User: The target is a DUF3861 family protein from Desulfovibrionaceae.

Target sequence: MTKHSYTVTVDEAGEAGRRLVFPMHSHDDIMLLAEKAGADDPNNLRLLLGVKLLGGILLEDRDDPLYTNFRHHFAAFMQAIKARRKQDQPQTAP

Starting binder sequence: MLKEIVKKFKELLKSEEYKKYSKEEKEFLEEIYKKAKEEEEDLKKNPDDFARSLSISYLANAIMGGKEINGYKREDFSEVQKIIKFLRENA

Computed backbone of the complex, before any changes:
């Protein structure tokens, strides 16, 4: 199955106007996930991109000691994000 | 996707390879399997593409972070490696 390919661009605001450009790959349709994350808090997009970028690195099956002991923490964090999304669902309104 | 992951776990738990795993390895994998079933059921009731992505990432990192899978060279871990490969290709 073919992963989606993206280009990540960070544009510095203001007069400096510097730019970072680098590739990103994911099986997820990140544009669709961004719609689902909600736009009421920019941290939703920051969190989505952060976990997808870091998660992609972790899945490349590197034996780098930097990541070896981190995987279980990342897994727990994924559960925590999911739990918070369930808690924040707007079904409590009558 | 989570349905296929659950199916692959069912196949693992029935395999000859699994019968030879240690008590600790069996308990770990059964815990992950239980969680995969819970995630599939939750997403059936409340579909959410972001939650689905998080569930797959959780399962992939939980399995890959297991000491017996990531840090041991066991020739009889081939069925677990199939699940890991599937998760990596679809996470």
């Amino acid at each position: 199955m073919t992963k989606h390919s993206y280009t990540v661009t960070v544009d510095e605001a203001g007069e400096a106007g510097r730019r970072l450009v680098f590739p990103m790959h994911s099986h997820d349709d990140i544009m669709l996930l961004a719609e689902k994350a909600g736009a009421d808090d920019p941290n939703n997009l920051r969190l989505l991109l952060g976990v997808k970028l870091l998660g992609g690195i972790l899945l490349e099956d590197r034996d780098d000691p930097l990541y070896t002991n981190f995987r279980h923490h990342f897994a727990a964090f994924m559960q925590a994000i999911k739990a918070r999304r369930k808690q924040d669902q707007p079904q409590t309104a009558p | 996707m989570l349905k296929e992951i659950v199916k692959k776990f069912k196949e693992l738990l029935k395999s000859e390879e699994y019968k030879k795993y240690s008590k600790e390895e069996k308990e770990f994998l059964e815990e992950i399997y239980k969680k995969a079933k819970e995630e599939e059921e939750d997403l059936k009731k409340n579909p959410d593409d972001f939650a689905r992505s998080l569930s797959i990432s959780y399962l992939a990192n939980a399995i890959m972070g297991g000491k017996e899978i990531n840090g041991y060279k066991r020739e009889d871990f081939s069925e677990v490696q199939k699940i890991i490969k599937f998760l990596r290709e679809n996470a």

The structures and binding effects discussed here, however plausible, are computed rather than measured.

Is the binder's E39L/A62G variant predicted to retain less affinity than the starting design?

Reply: Yes, far less, and it cannot be placed reliably on the target. E39, in the binder's third helix, forms a salt bridge with target K82 that leucine cannot make. A62, in the fourth helix, only grazes target A75, but glycine tends to destabilize helices. Either mutation could be responsible, and the starting sequence remains the working design.

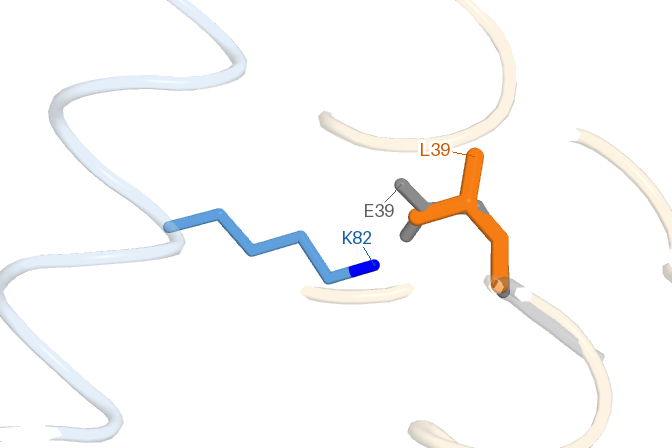
E39L near target K82, with the variant laid onto the earlier pose, the old side chain gray, the new one orange and target residues blue. Each close-up shows one of several predicted models, with close polar atoms joined by dashes; the discussion ignores those that don't recur across predictions.

User: Does the D49G/S57K variant lose or gain predicted affinity relative to the working design?

Reply: It loses a great deal, with no dependable binding pose, so neither mutation stays. Both sit in the fourth helix, where D49 brushes target L32, L33 and K36, and S57 rests against target M78. Glycine may loosen the helix, while lysine may bring a long, charged side chain into a hydrophobic contact.

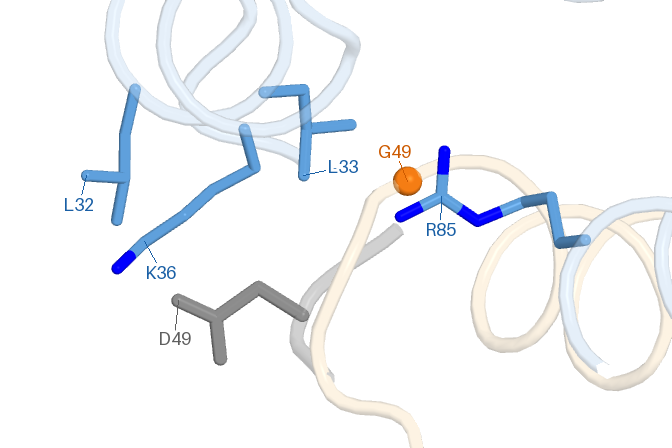
D49G laid onto the earlier pose, near target L32, L33, K36 and R85.

User: Is N46E/L54F expected to be a stronger or weaker binder than the working design?

Reply: Stronger, and it becomes the working design. Loop position 46 makes no lasting target contact with either residue. In the fourth helix, L54 touches target I81 and K82, whereas F54 reaches L48, V51, K52, M78 and I81. Nearby, binder F50 gives up target L48 but picks up L33, K36 and I81. The larger ring probably fills this mostly hydrophobic patch better, although its effect is not separated from that of N46E.

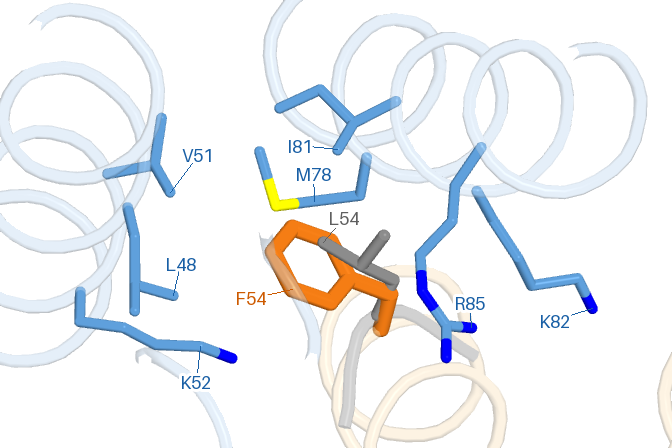
L54F among target L48, V51, K52, M78, I81, K82 and R85.

User: Does D49W/I69N retain less predicted affinity than the working design?

Reply: Yes, much less, and its position on the target is uncertain. Binder D49 now lies against target L32, and I69, further along the same helix, against target H72. Tryptophan may be too bulky at 49, or polar asparagine a poor substitute for isoleucine's hydrophobic surface. Both are dropped.

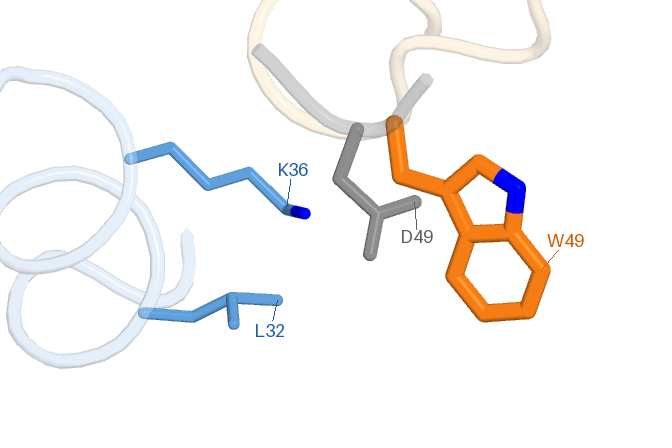
D49W laid onto the earlier pose, beside target L32 and K36.

User: Can you tell me whether A51D loses or gains affinity in the predictions?

Reply: It gains, and the mutation is kept. A51, in the binder's fourth helix, sits against target K82. Aspartate preserves that contact and adds salt bridges to target R85 and K86. As the only mutation here, it earns the credit, most likely because its negative charge complements this basic stretch of target helix.

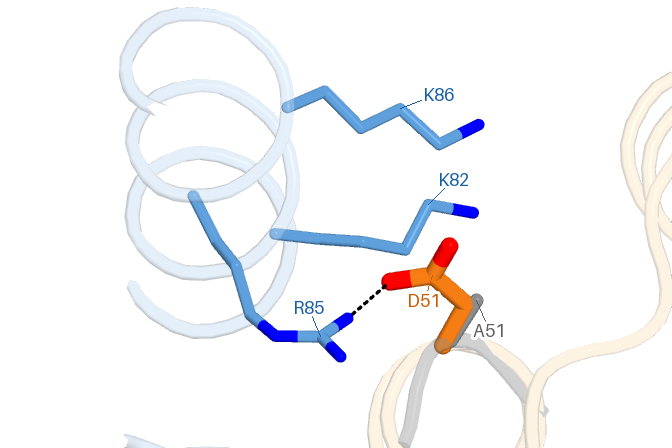
A51D beside target K82, R85 and K86.

User: Is D49E/F86E modelled as a stronger or weaker binder than the working design?

Reply: Stronger, so both mutations carry forward. Binder D49 touches target L32, while the longer E49 also reaches K36. A salt bridge appears between binder R52 and target D28 as well. Position 86, in the binder's fifth helix, has no persistent target contact before or after. Glutamate's reach and helix preference may help at 49, but F86E could contribute indirectly.

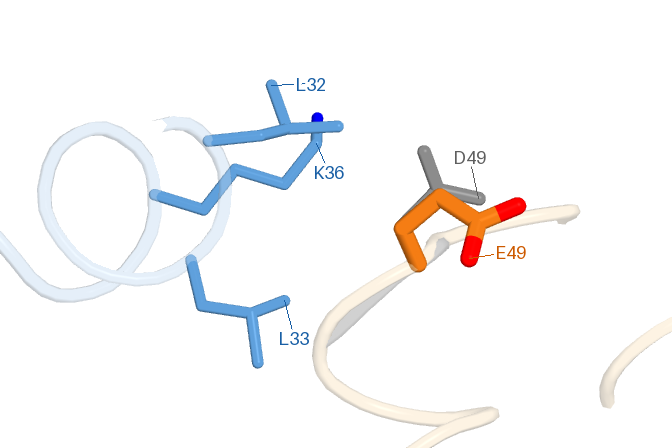
D49E near target L32, L33 and K36.

User: Is D48K/A60P expected to retain less affinity than the working design?

Reply: Yes, far less, and no convincing complex emerges. Binder loop residue D48 forms a salt bridge with target R85, which lysine would turn into a meeting of like charges. A60 only skims target L59, but it lies within the fourth helix, which proline is likely to distort. Either could explain the loss, and neither is retained.

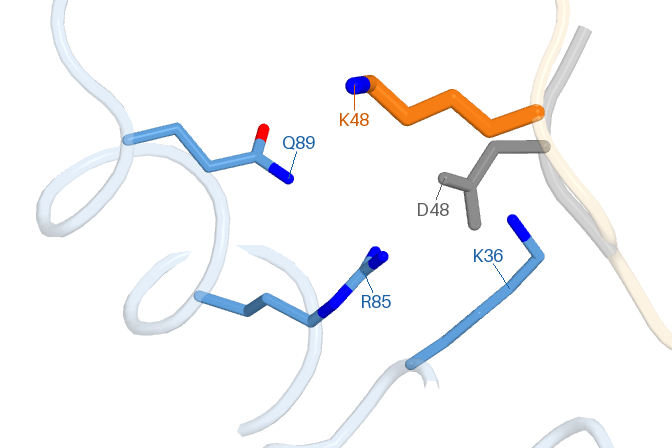
D48K laid onto the earlier pose, near target K36, R85 and Q89.

User: Does K67M/S78E lose or gain computed affinity against the working design?

Reply: It gains, and becomes the new working design. K67, in the fourth helix, grazes target N69, while M67 has no steady contact. Neither does position 78 in the fifth helix, before or after. Elsewhere, binder E68 gains a salt bridge with target R71 and binder I69 settles against target H72, though binder D51 loses its bridge to target K86. The benefit seems indirect, since the mutated residues' own contacts don't explain it.

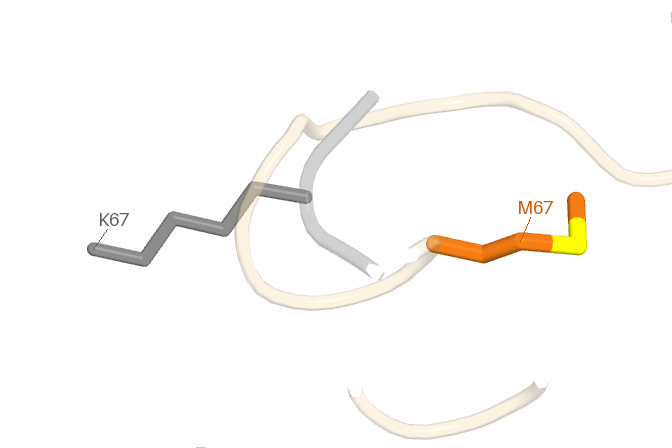
K67M, with the old binder laid onto the new pose and no target residue close enough to draw.

User: Is S53V/M64F a stronger or weaker binder, going by the predictions?

Reply: Much weaker, so it is set aside. Both positions are in the fourth helix. S53 hydrogen-bonds to target D28 and K52, whereas valine, lacking a hydroxyl, merely leans on D28. M64 fits against target L59, R62 and R71, but F64 misses L59. Lost hydrogen bonds and a rigid ring replacing a flexible chain are both plausible causes.

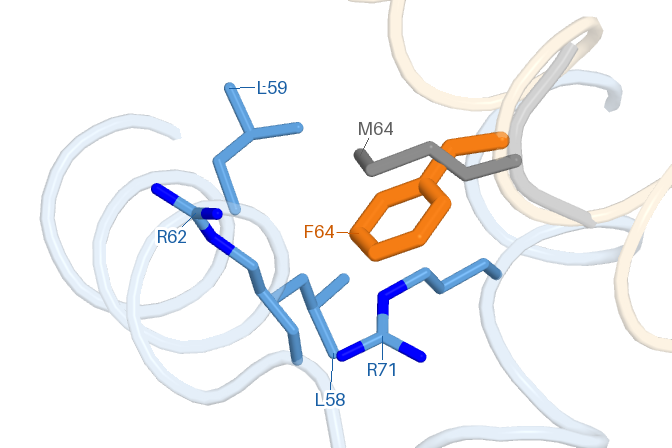
M64F near target L58, L59, R62 and R71.

User: Does Y58Q/Q81E retain less modelled affinity than the working design?

Reply: Yes, it retains less, and is not adopted. Y58, in the fourth helix, lies across target A75 and Q79. Glutamine keeps both contacts and adds hydrogen bonds to Q79 and K82. In the fifth helix, Q81's hydrogen bond to target R62 becomes a salt bridge. However, binder E39 loses its hydrogen bond to target Q79, and binder N61 and M64 lose target F74 and R71, respectively. The new polar links may not make up for these losses and the missing aromatic ring.

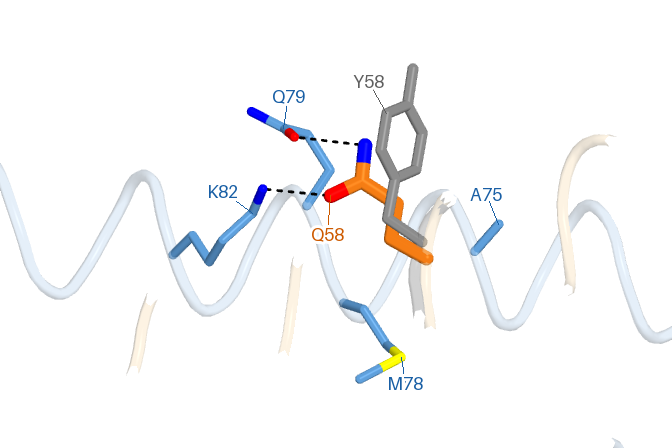
Y58Q beside target A75, M78, Q79 and K82.

User: For E68F, is the prediction a loss or a gain in affinity?

Reply: A loss, so the working design keeps its glutamate. E68, in the fourth helix, rests against target R71 and forms a salt bridge with it. Phenylalanine contacts target T68 and N69 instead, and binder M64 slips off target L59. This single mutation suggests that the charge pairing is worth more here than added hydrophobic surface.

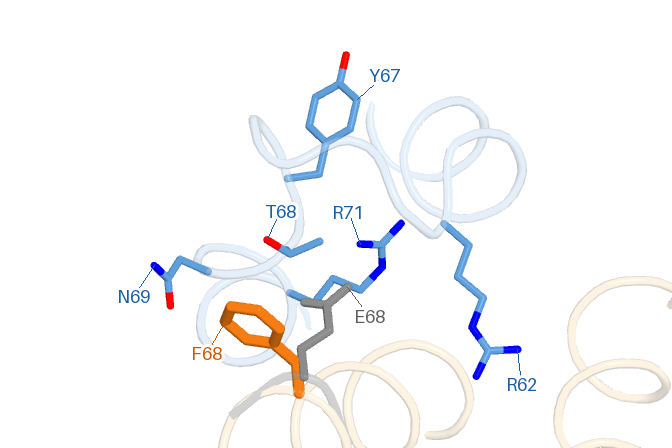
E68F near target R62, Y67, T68, N69 and R71.

User: Is S55Y predicted to bind more strongly or more weakly than the working design?

Reply: Far more weakly, so serine stays. S55, in the fourth helix, hydrogen-bonds to target K82, while tyrosine makes only glancing contact with Q79 and K82. The neighbors suffer too: binder E39 loses its hydrogen bond to target Q79, F54 loses target K82, and S57 loses target M78. The site appears to need a small polar side chain, with little room for a ring.

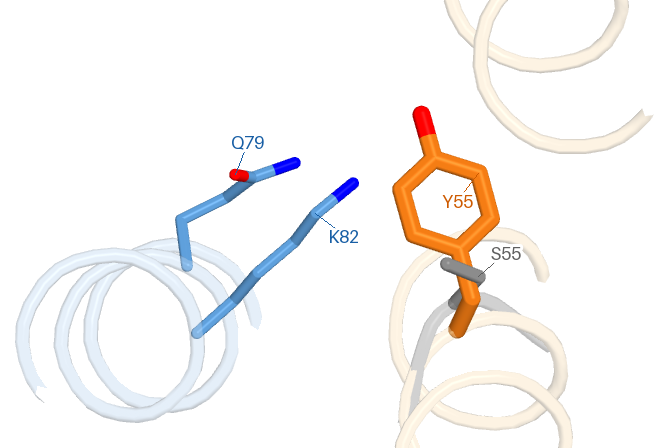
S55Y beside target Q79 and K82.

User: Does S57L/R88D retain less predicted affinity than the working design?

Reply: No, it retains about the same, and the working design is unchanged. Leucine keeps S57's contact with target M78 and adds G55. In the fifth helix, aspartate still touches target L59 but lacks R88's hydrogen bond to its backbone. Binder N61 gains target R71, while binder D51, F54 and M64 each give up a contact. The two mutations may offset each other, or each may matter little.

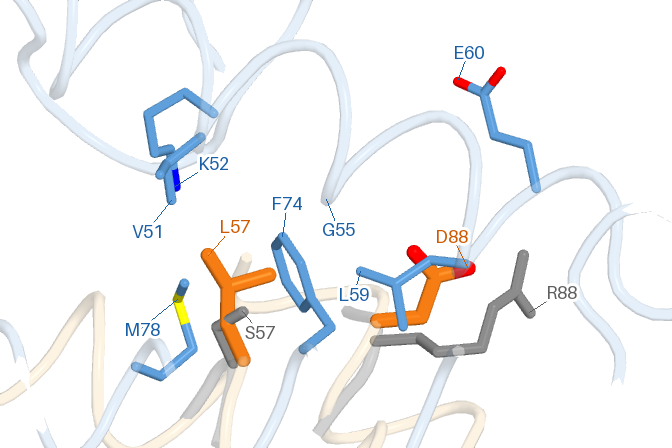
S57L and R88D near target V51, K52, G55, L59, E60, F74 and M78.

User: Would F50H/M64F be expected to lose or gain affinity?

Reply: It loses heavily and is discarded. F50, early in the fourth helix, nestles among target L33, K36, A37, I81 and R85. The smaller, more polar histidine only brushes L33 and K82, and F64 again misses target L59. Binder D42 gains a salt bridge to target K82, but binder D48 loses its bridge to R85. Emptying the F50 site looks costly, though M64F appears in both this variant and S53V/M64F and may share the blame.

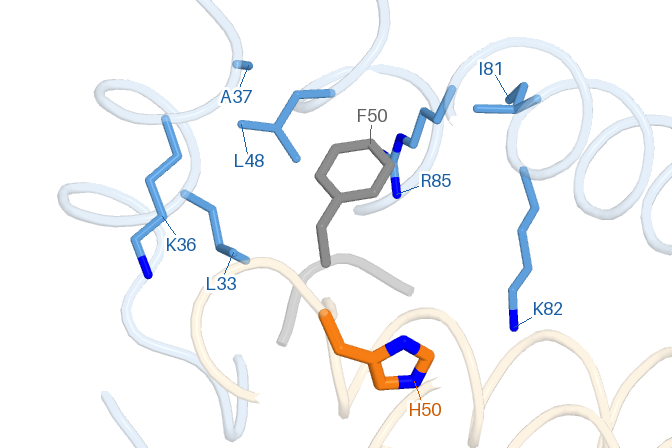
F50H among target L33, K36, A37, L48, I81, K82 and R85.

User: Is Y58T/Q81W computed to be a stronger or weaker binder than the working design?

Reply: Much weaker, and neither mutation is kept. Threonine holds onto target A75 but loses Y58's contact with Q79. Tryptophan gives up Q81's hydrogen bond to target R62 and just grazes D61. Binder R74 gains a salt bridge to target D61, but binder S57 and M64 lose target M78 and L59, respectively. Together with Y58Q/Q81E, this hints that the tyrosine ring matters, although position 81 changes both times.

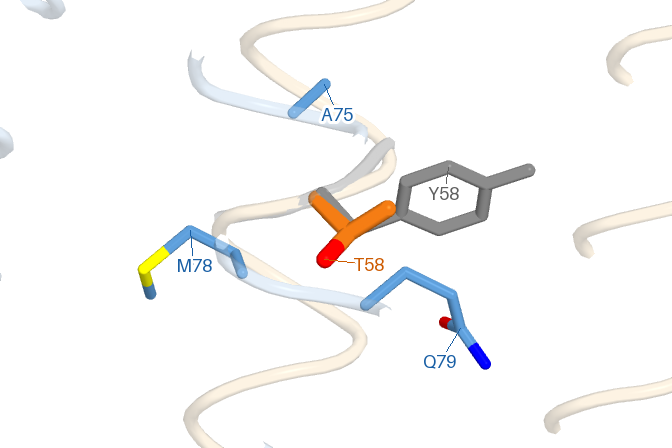
Y58T beside target A75, M78 and Q79.

User: Is E68I/I69A predicted to retain less affinity than the working design?

Reply: Yes, far less, so it is not taken up. Isoleucine cannot form E68's salt bridge with target R71 and sits only loosely near R62, T68 and R71. Alanine loses I69's contact with target H72. Binder N90 gains target M1, but binder M64 loses target L59 and binder A91 loses a backbone hydrogen bond to target H27. As with E68F, removing the charge probably hurts, and shortening residue 69 may add to the cost.

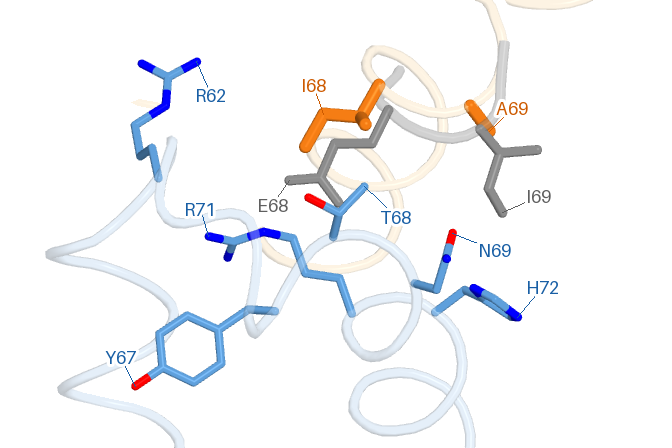
E68I and I69A near target R62, Y67, T68, N69, R71 and H72.

User: Which design is best overall?

Reply: The one carrying N46E/D49E/A51D/L54F/K67M/S78E/F86E. It is predicted to bind far better than the starting design, with a confidently modelled interface.

Final sequence: MLKEIVKKFKELLKSEEYKKYSKEEKEFLEEIYKKAKEEEEDLKKEPDEFDRSFSISYLANAIMGGMEINGYKREDFEEVQKIIKELRENA

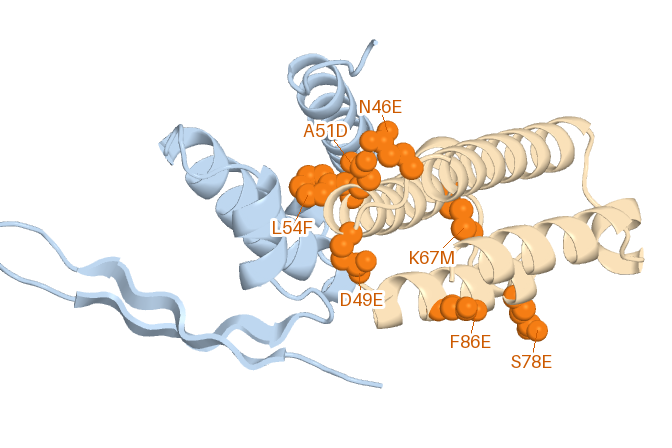
The final complex, with the target pale blue, the binder pale orange and side chains that differ from the start as orange spheres.

User: What does this target want from a binder?

Reply: The predictions favor an interface carried mainly by the binder's fourth helix. Phenylalanines at 50 and 54 cover the hydrophobic surface around target L33, L48, V51, M78 and I81. Further along, Y58, flexible M64 and I69 lie against target A75, L59 and H72, respectively.

Around that core, they favor acidic binder residues facing target bases: E39 with K82, D48 and D51 with R85, and E68 with R71, with glutamate also suiting 49. Small hydroxyl side chains fit at 53 and 55, bonding to target D28 and K52, and to K82, respectively. Position 57 seems to tolerate serine or leucine.

The clearest things to avoid are a bulky ring at 55 and a hydrophobic replacement at 68. Evidence from paired mutations also argues against removing the rings at 50 and 58, phenylalanine at 64, lysine at 48 or 57, and glycine or proline within the fourth helix.